Interviewer: What is the target?

Designer: A DUF4258 domain-containing protein from Methanospirillum, possibly just one domain of it. The site spans helices, strands and neighbouring loops.

Interviewer: The target sequence is: MTFAPEINQTSTHSGTGSTLELTEDKILKTFERIHILVDTRSIIFSAHARTRMFERGISSEDILPILSKGEIIETYDDDTPCPSFLMLGYIHDSVLHIVIAVCEDHIKIVTVYHPDNRWINDKMRR

Our starting nanobody, numbered sequentially along its chain, is: DVQLQESGGGSVQAGGSLTLSCTASGLLIRLFNLGWYRQAPGKERELIATINPLRLIFYKDSVQGRFIITRDNTGDNTKSTVTLQMNRLKPEDTAVYYCNTGTLLGRPETWGQGTRVTVSS

In silico complex, binder last:
């Protein structure tokens, strides 16, 4: 099965999609953990992500700045074993989406892709 | 809702400096990436710098080393000020400069109305 960014429906406030309502503290801690794990290079690339990166000419050097400085546009708290996030960033003139799982001691890069027109302004699902 | 107000634009001779300021207000504003874009006449709007909640910074190569972005989250958690200090300005820096939030939790990005910077040779 081709991995695609699928959001889980939540029943919070009028059925907004898989966007998880996060407290300020939780979101800030997520940014902090990602920064620490990138800084220590505690990053694992899944086989799927490596294949996508090879197909699209994307290097790990392209990925790291996005992890550190990118936007968290969706969260997937129900993912196992660790919560996952959809990040957005830029390489050259292109927008990149990166799905990551953020564990206590490492980040796993789940997949990488250029958003297509199923996304409004690259950031919101149609 | 997020609201953005830019200030500090103006005219300057090449080699000069200007400082732009943007007051960003809204719920959870401290958690948004904040940034500056610019649009030169006849060109598309381009990202020039961002600063995230941890104050980690991205600069476009053409401004790296000349521009300095900073962020101040003082106040009551609903207000942030982002500042762009532009040094050694060149005529190609002439543009309308826009303050921007990124997205957070599916909330769409927000744009200021822009402030004009003109650099004469």
């Amino acid at each position: 099965m081709t991995f695609a960014p699928e959001i889980n429906q939540t029943s919070t406030h009028s059925g907004t999609g898989s966007t998880l309502e996060l407290t300020e503290d939780k979101i800030l801690k997520t940014f902090e953990r990602i920064h620490i794990l990138v800084d220590t290079r505690s990053i694992i690339f899944s086989a799927h992500a490596r294949t996508r990166m090879f197909e699209r000419g994307i290097s790990s050097e392209d990925i790291l700045p996005i992890l550190s400085k990118g936007e968290i546009i969706e969260t997937y708290d129900d993912d196992t074993p660790c919560p996952s996030f959809l990040m957005l960033g830029y390489i050259h003139d292109s927008v990149l989406h990166i799905v990551i799982a953020v564990c206590e001691d490492h980040i796993k890069i789940v997949t990488v892709y250029h958003p297509d027109n199923r996304w409004i302004n690259d950031k919101m699902r149609r | 809702d997020v609201q953005l107000q830019e200030s500090g634009g103006g005219s300057v001779q090449a080699g000069g400096s200007l400082t732009l300021s943007c007051t960003a207000s809204g719920l959870l504003i401290r958690l948004f990436n904040l940034g500056w874009y610019r649009q030169a006449p006849g060109k598309e709007r381009e990202l020039i710098a961002t600063i995230n909640p941890l104050r980690l910074i991205f600069y476009k190569d053409s401004v790296q080393g000349r521009f300095i972005i900073t962020r101040d989250n003082t106040g009551d958690n609903t207000k942030s000020t982002v500042t762009l200090q532009m040094n050694r300005l060149k005529p190609e820096d002439t543009a309308v400069y826009y303050c921007n939030t990124g997205t957070l939790l599916g909330r769409p990005e927000t744009w200021g109305q822009g402030t004009r910077v003109t650099v004469s040779s």

How do they meet?

Designer: The binder's CDR1 and CDR2 loops face the target's helical stretch from E24 to H35 and its S68 to E71 segment. CDR3 reaches the target's I27, I73, K123 and M124. Every structure and binding outcome here is computed, not measured.

Interviewer: Is the variant with F58E in CDR2 and L105E in CDR3 worth pursuing?

Designer: No, it is predicted to bind far worse, with no reliable pose. Originally F58 grazes the target's K69 and L105 rests on its I27. A charge probably suits that hydrophobic contact poorly, but either change could be responsible.

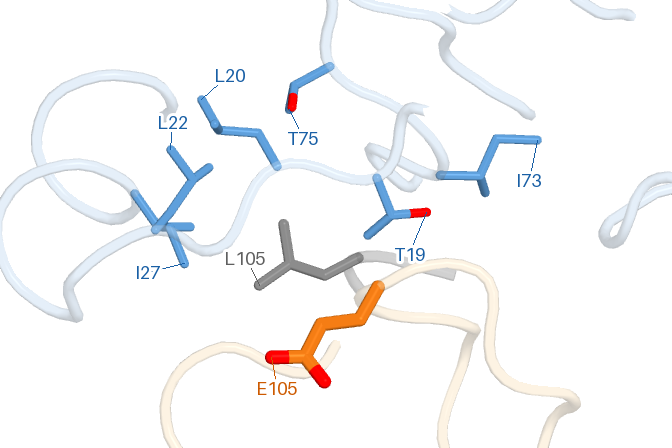
L105E laid onto the earlier pose near target I27 and I73, with the old side chain gray, the new orange and target residues blue. Throughout, dashed lines are the polar contacts of just the one model drawn; a bond that most other predictions lack is treated as absent in the text.

Interviewer: Would you expect N33Y, in CDR1, to destabilise the complex?

Designer: Yes, the prediction is severe destabilisation. N33 hydrogen-bonds to the target backbone at K69 and G70. Tyrosine keeps the G70 bond and reaches F31, but loses K69, while the binder's N52 loses its bond to S68. The ring seems to disturb a close polar fit.

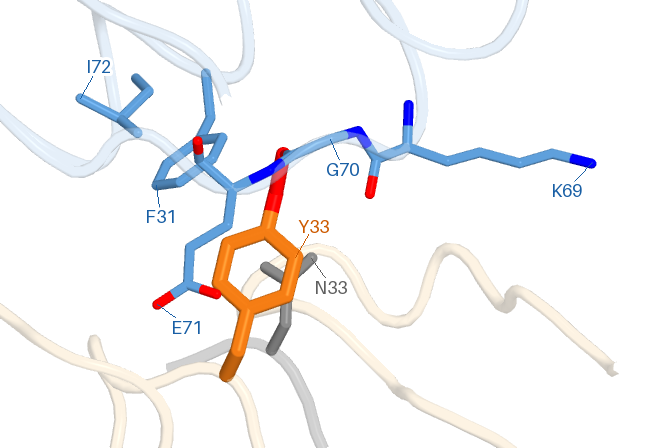
N33Y with target F31, K69, G70 and E71.

Interviewer: Would L54F with L56I, both in CDR2, make binding worse or better?

Designer: Much worse, by prediction. L54 lies against the target's F31, E32 and H35, and L56 against H35 and S68. The variant cannot be placed reliably. Both replacements are hydrophobic, so shape may be the problem.

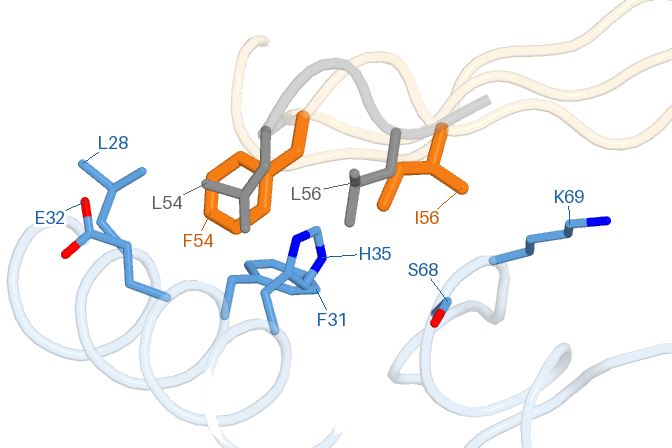
L54F and L56I with target F31, E32, H35 and S68.

Interviewer: Does G102Q, in CDR3, tend to improve or spoil binding?

Designer: It spoils predicted binding badly, leaving no dependable pose. G102 only brushes the target's E71 and K123. There may be no room for glutamine, or the loop may need glycine's backbone freedom.

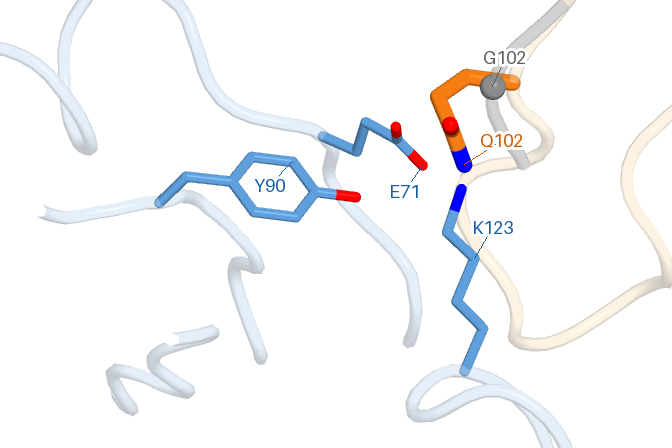
G102Q laid onto the earlier pose near target E71, Y90 and K123.

Interviewer: How would you categorise G102L with L105I?

Designer: Strongly affinity-reducing in the model, again without a settled pose. Isoleucine keeps the hydrophobic character of the residue facing the target's I27, so I suspect the lost glycine, although the changes aren't separated.

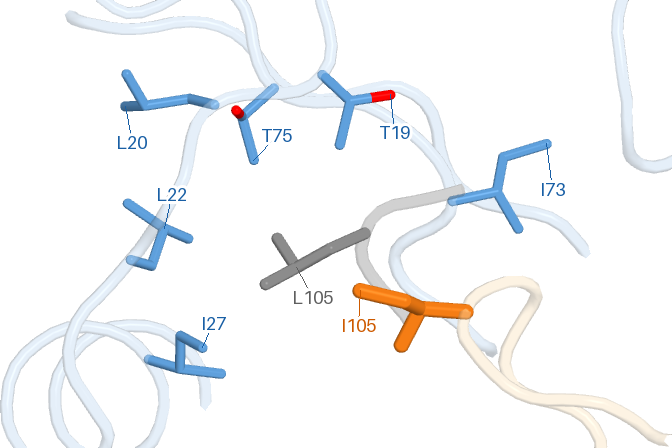
L105I laid onto the earlier pose near target L20, I27 and I73.

Interviewer: Would T103R with P108Y, both in CDR3, leave binding unaffected?

Designer: No, predicted binding drops. Arginine keeps threonine's backbone bond to the target's E71 and adds bonds to the I73 and K123 backbone. Tyrosine touches M124, as proline does. But the binder's N33 loses K69 and its L54 loses H35, so local gains may come at a cost elsewhere.

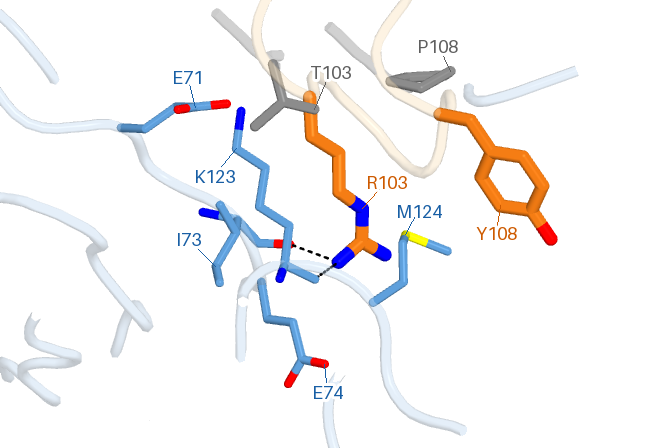
T103R and P108Y with target E71, I73, K123 and M124.

Interviewer: Is P53L, in CDR2, with G102R worth pursuing?

Designer: No, computed binding is far weaker, and no convincing pose emerges. P53 normally sits against the target's F31 and may stiffen its loop. Replacing G102 could explain the result by itself, though.

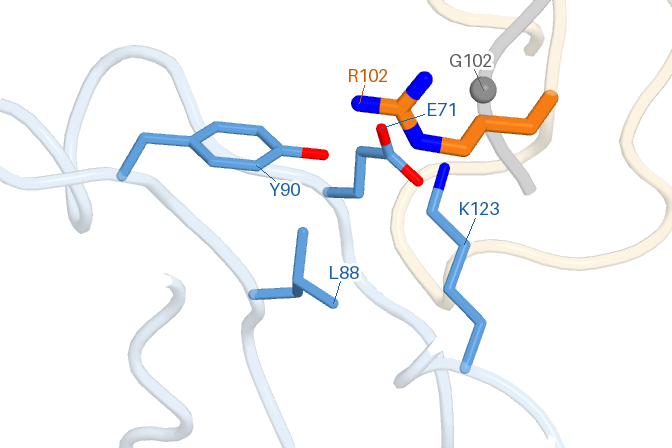
G102R laid onto the earlier pose near target E71, Y90 and K123.

Interviewer: Would you expect E109Q, in CDR3, to destabilise the complex?

Designer: Yes, it is predicted to be less stable. E109 forms a salt bridge with the target's K123. Glutamine is similar in size but neutral, and makes no lasting contact, which suggests the charge matters. The binder's N33 also loses its bond to G70.

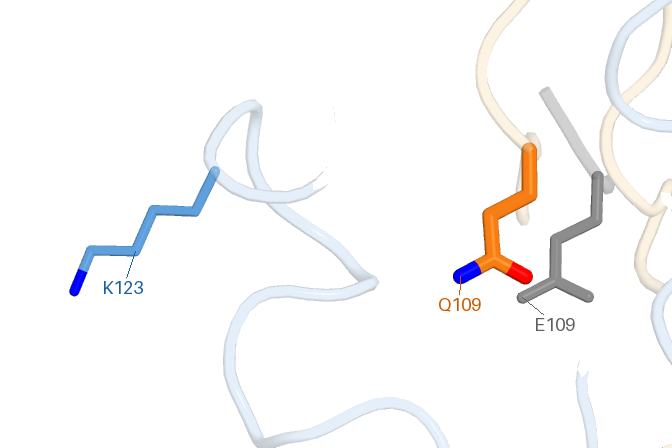
E109Q with target K123.

Interviewer: Would N52S with P53L make binding worse or better?

Designer: Far worse in the prediction, with no trustworthy pose. N52 hydrogen-bonds to the target's S68 backbone, which the shorter serine may not reach, and leucine could reshape the turn against F31. I can't divide the blame.

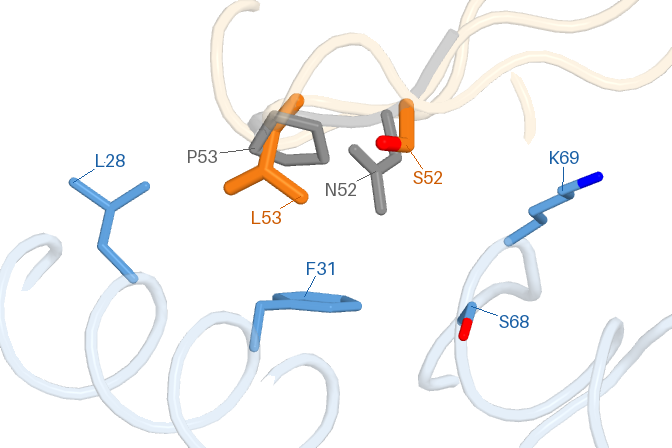
N52S and P53L with target F31 and S68.

Interviewer: Does L31G in CDR1, with R107Y in CDR3, improve or spoil binding?

Designer: It improves predicted binding, so this becomes the working design in place of the start. Glycine gives up leucine's packing on the target's E24, I27 and L28, while the binder's L104 now meets I27. Y107 just grazes M124, where arginine has no stable contact. These contacts don't readily explain the gain, and neither change can take sole credit.

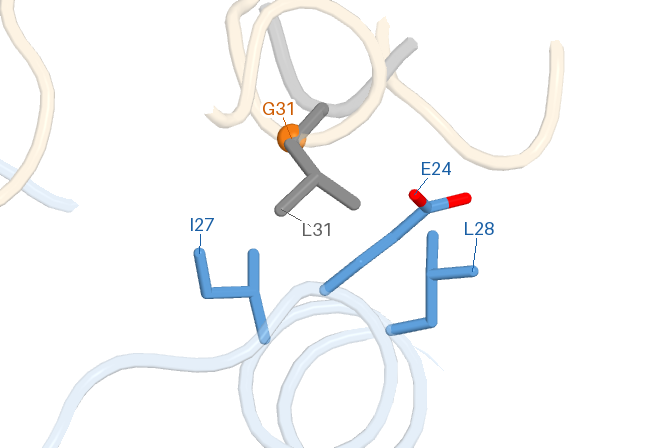
L31G with target E24, I27 and L28.

Interviewer: How would you categorise L56N on that background?

Designer: Affinity-reducing, as modelled. Asparagine trades leucine's contact with the target's H35 for a bond to the S68 backbone. Meanwhile the binder's N33 and I57 lose their bonds to K69, and L105 its bond to I72. The new polar contact apparently doesn't compensate.

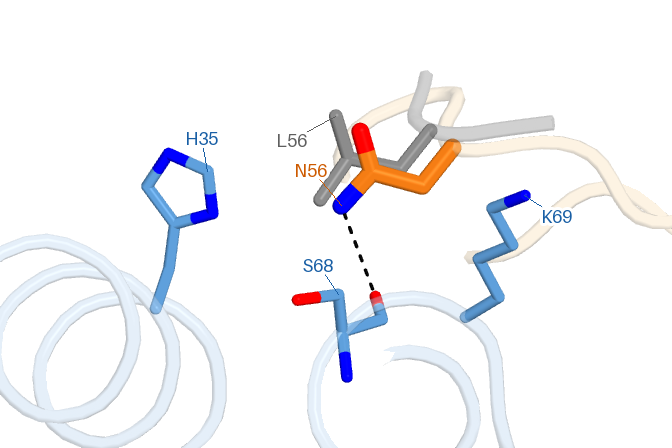
L56N with target H35, S68 and K69.

Interviewer: Would L105K with P108Y leave binding unaffected?

Designer: No, it is expected to fall. In the working design, L105 pairs backbone to backbone with the target's I72 and I73 and leans on E74 and T75. Lysine touches S18 instead, and the binder's N33 and I57 lose their K69 bonds. Y108 meets M124 more fully than proline, but the lost strand pairing plausibly counts for more.

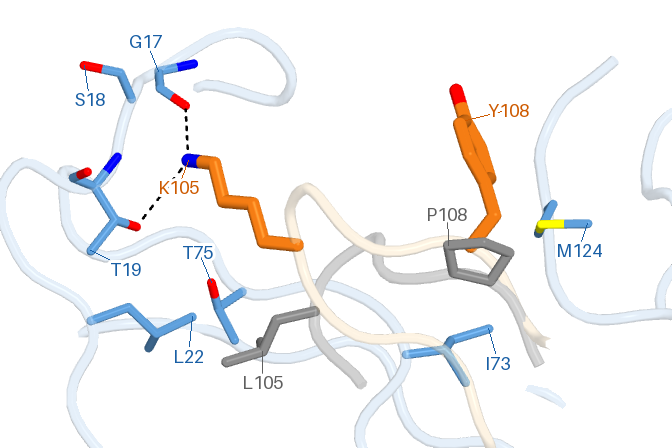
L105K and P108Y with target S18, I73, T75 and M124.

Interviewer: Is L54V with L104F, in CDR3, worth pursuing?

Designer: No, it is predicted to bind much worse. The shorter valine keeps the target's F31 and E32 but misses H35. Phenylalanine touches I27 just as leucine does, and the binder's T103 loses I73. Reach at position 54 may matter, though the added bulk at 104 could too.

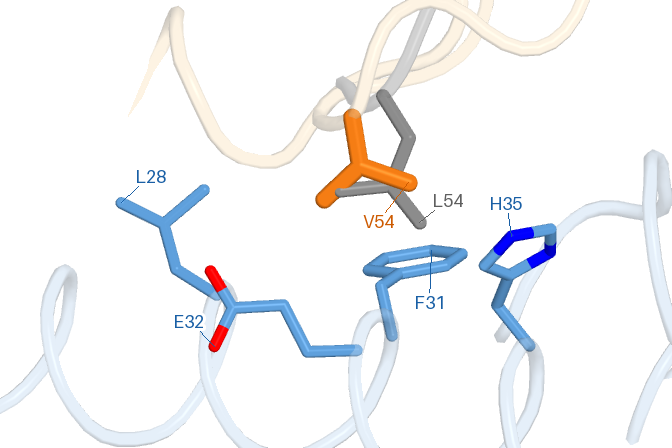
L54V with target F31, E32 and H35.

Interviewer: Would you expect L54F with G102E to destabilise the complex?

Designer: Yes, heavily, and the prediction finds no firm pose. Phenylalanine may fit poorly against the target's F31 and H35. Glutamate would sit near its acidic E71, but neutral and positive replacements of G102 fare badly too, which points to losing glycine more than to charge.

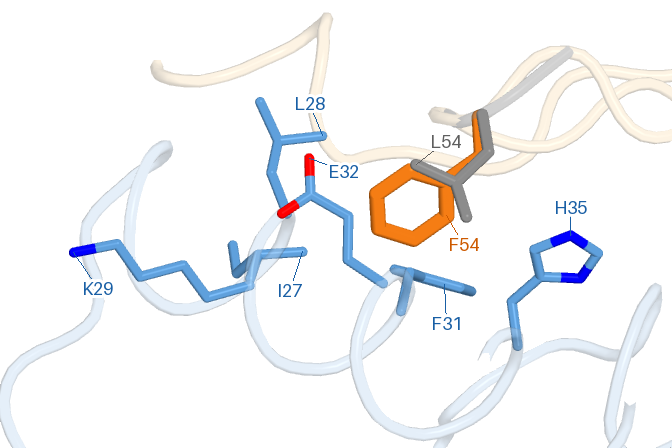
L54F laid onto the earlier pose near target F31, E32 and H35.

Interviewer: Would T103V make binding worse or better?

Designer: Better, by prediction, and it joins the working design. Valine swaps threonine's hydroxyl for a methyl group. It keeps the backbone bond to the target's E71 and the packing on I73 and K123, and adds M124. A compact nonpolar side chain seems to suit those largely hydrocarbon surroundings.

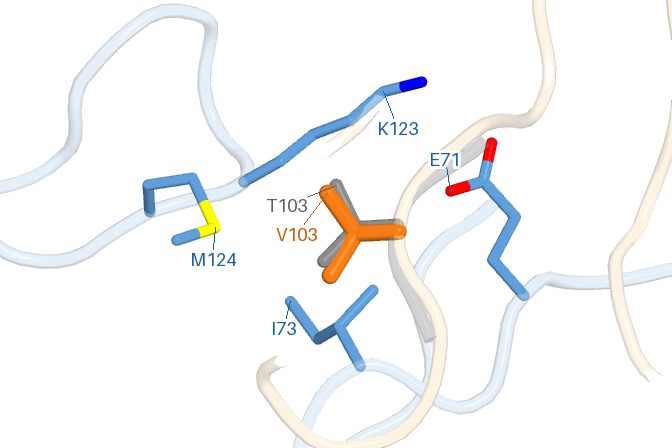
T103V with target E71, I73, K123 and M124.

Interviewer: Does G31L with V103A tend to improve or spoil binding?

Designer: It improves computed binding, and both are kept. The restored leucine covers the target's E24, I27 and L28, and I27 now meets the binder's L105 instead of its L28 and L104. Alanine gives up the target's I73 and M124 but holds K123 and the E71 backbone bond. The recovered helix packing may drive the gain, but neither change is isolated.

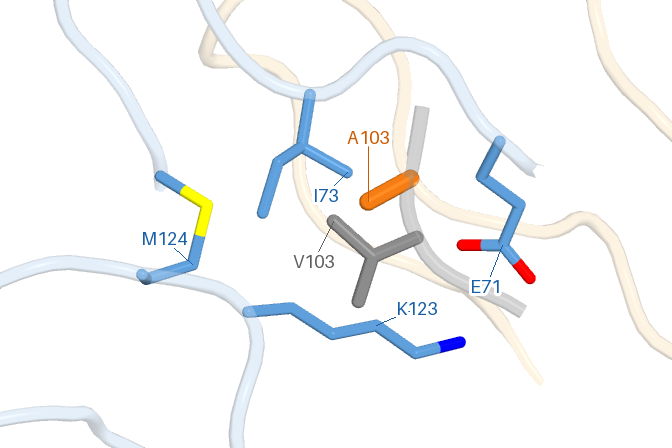
V103A with target E71, I73, K123 and M124.

Interviewer: Which design is best overall?

Designer: That one. It differs from the start only by T103A and R107Y, yet is predicted to bind far better, with a confidently modelled interface. Its sequence is: DVQLQESGGGSVQAGGSLTLSCTASGLLIRLFNLGWYRQAPGKERELIATINPLRLIFYKDSVQGRFIITRDNTGDNTKSTVTLQMNRLKPEDTAVYYCNTGALLGYPETWGQGTRVTVSS

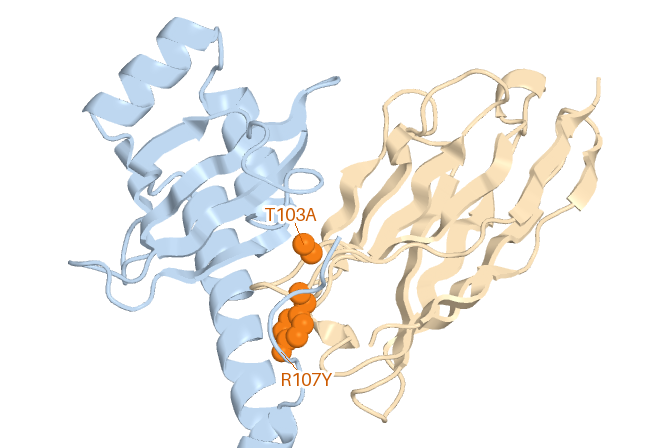
The final complex, with the target pale blue, the binder pale orange and the T103A and R107Y side chains as orange spheres.

Interviewer: So what does this target want from a binder?

Designer: The predictions favor hydrophobic cover for its helical face, from the binder's L31, P53, L54 and L56. They favor small polar side chains, N33 and N52, bonding to the target backbone from S68 to G70, helped by the backbone of I57.

In CDR3, they favor glycine at 102, a small nonpolar residue at 103 and leucine at 105, with the backbone at 103, 105 and 106 bonded to the target's E71 to I73 strand. An acidic residue at 109 pairs with the target's K123. Y107 is retained, though its own contribution is unclear.

They argue against replacing G102, putting a large ring at 33, making 56 polar or neutralising 109. Charges at 105 and substitutions at 53 or 54 also look risky, though these appear only alongside other changes.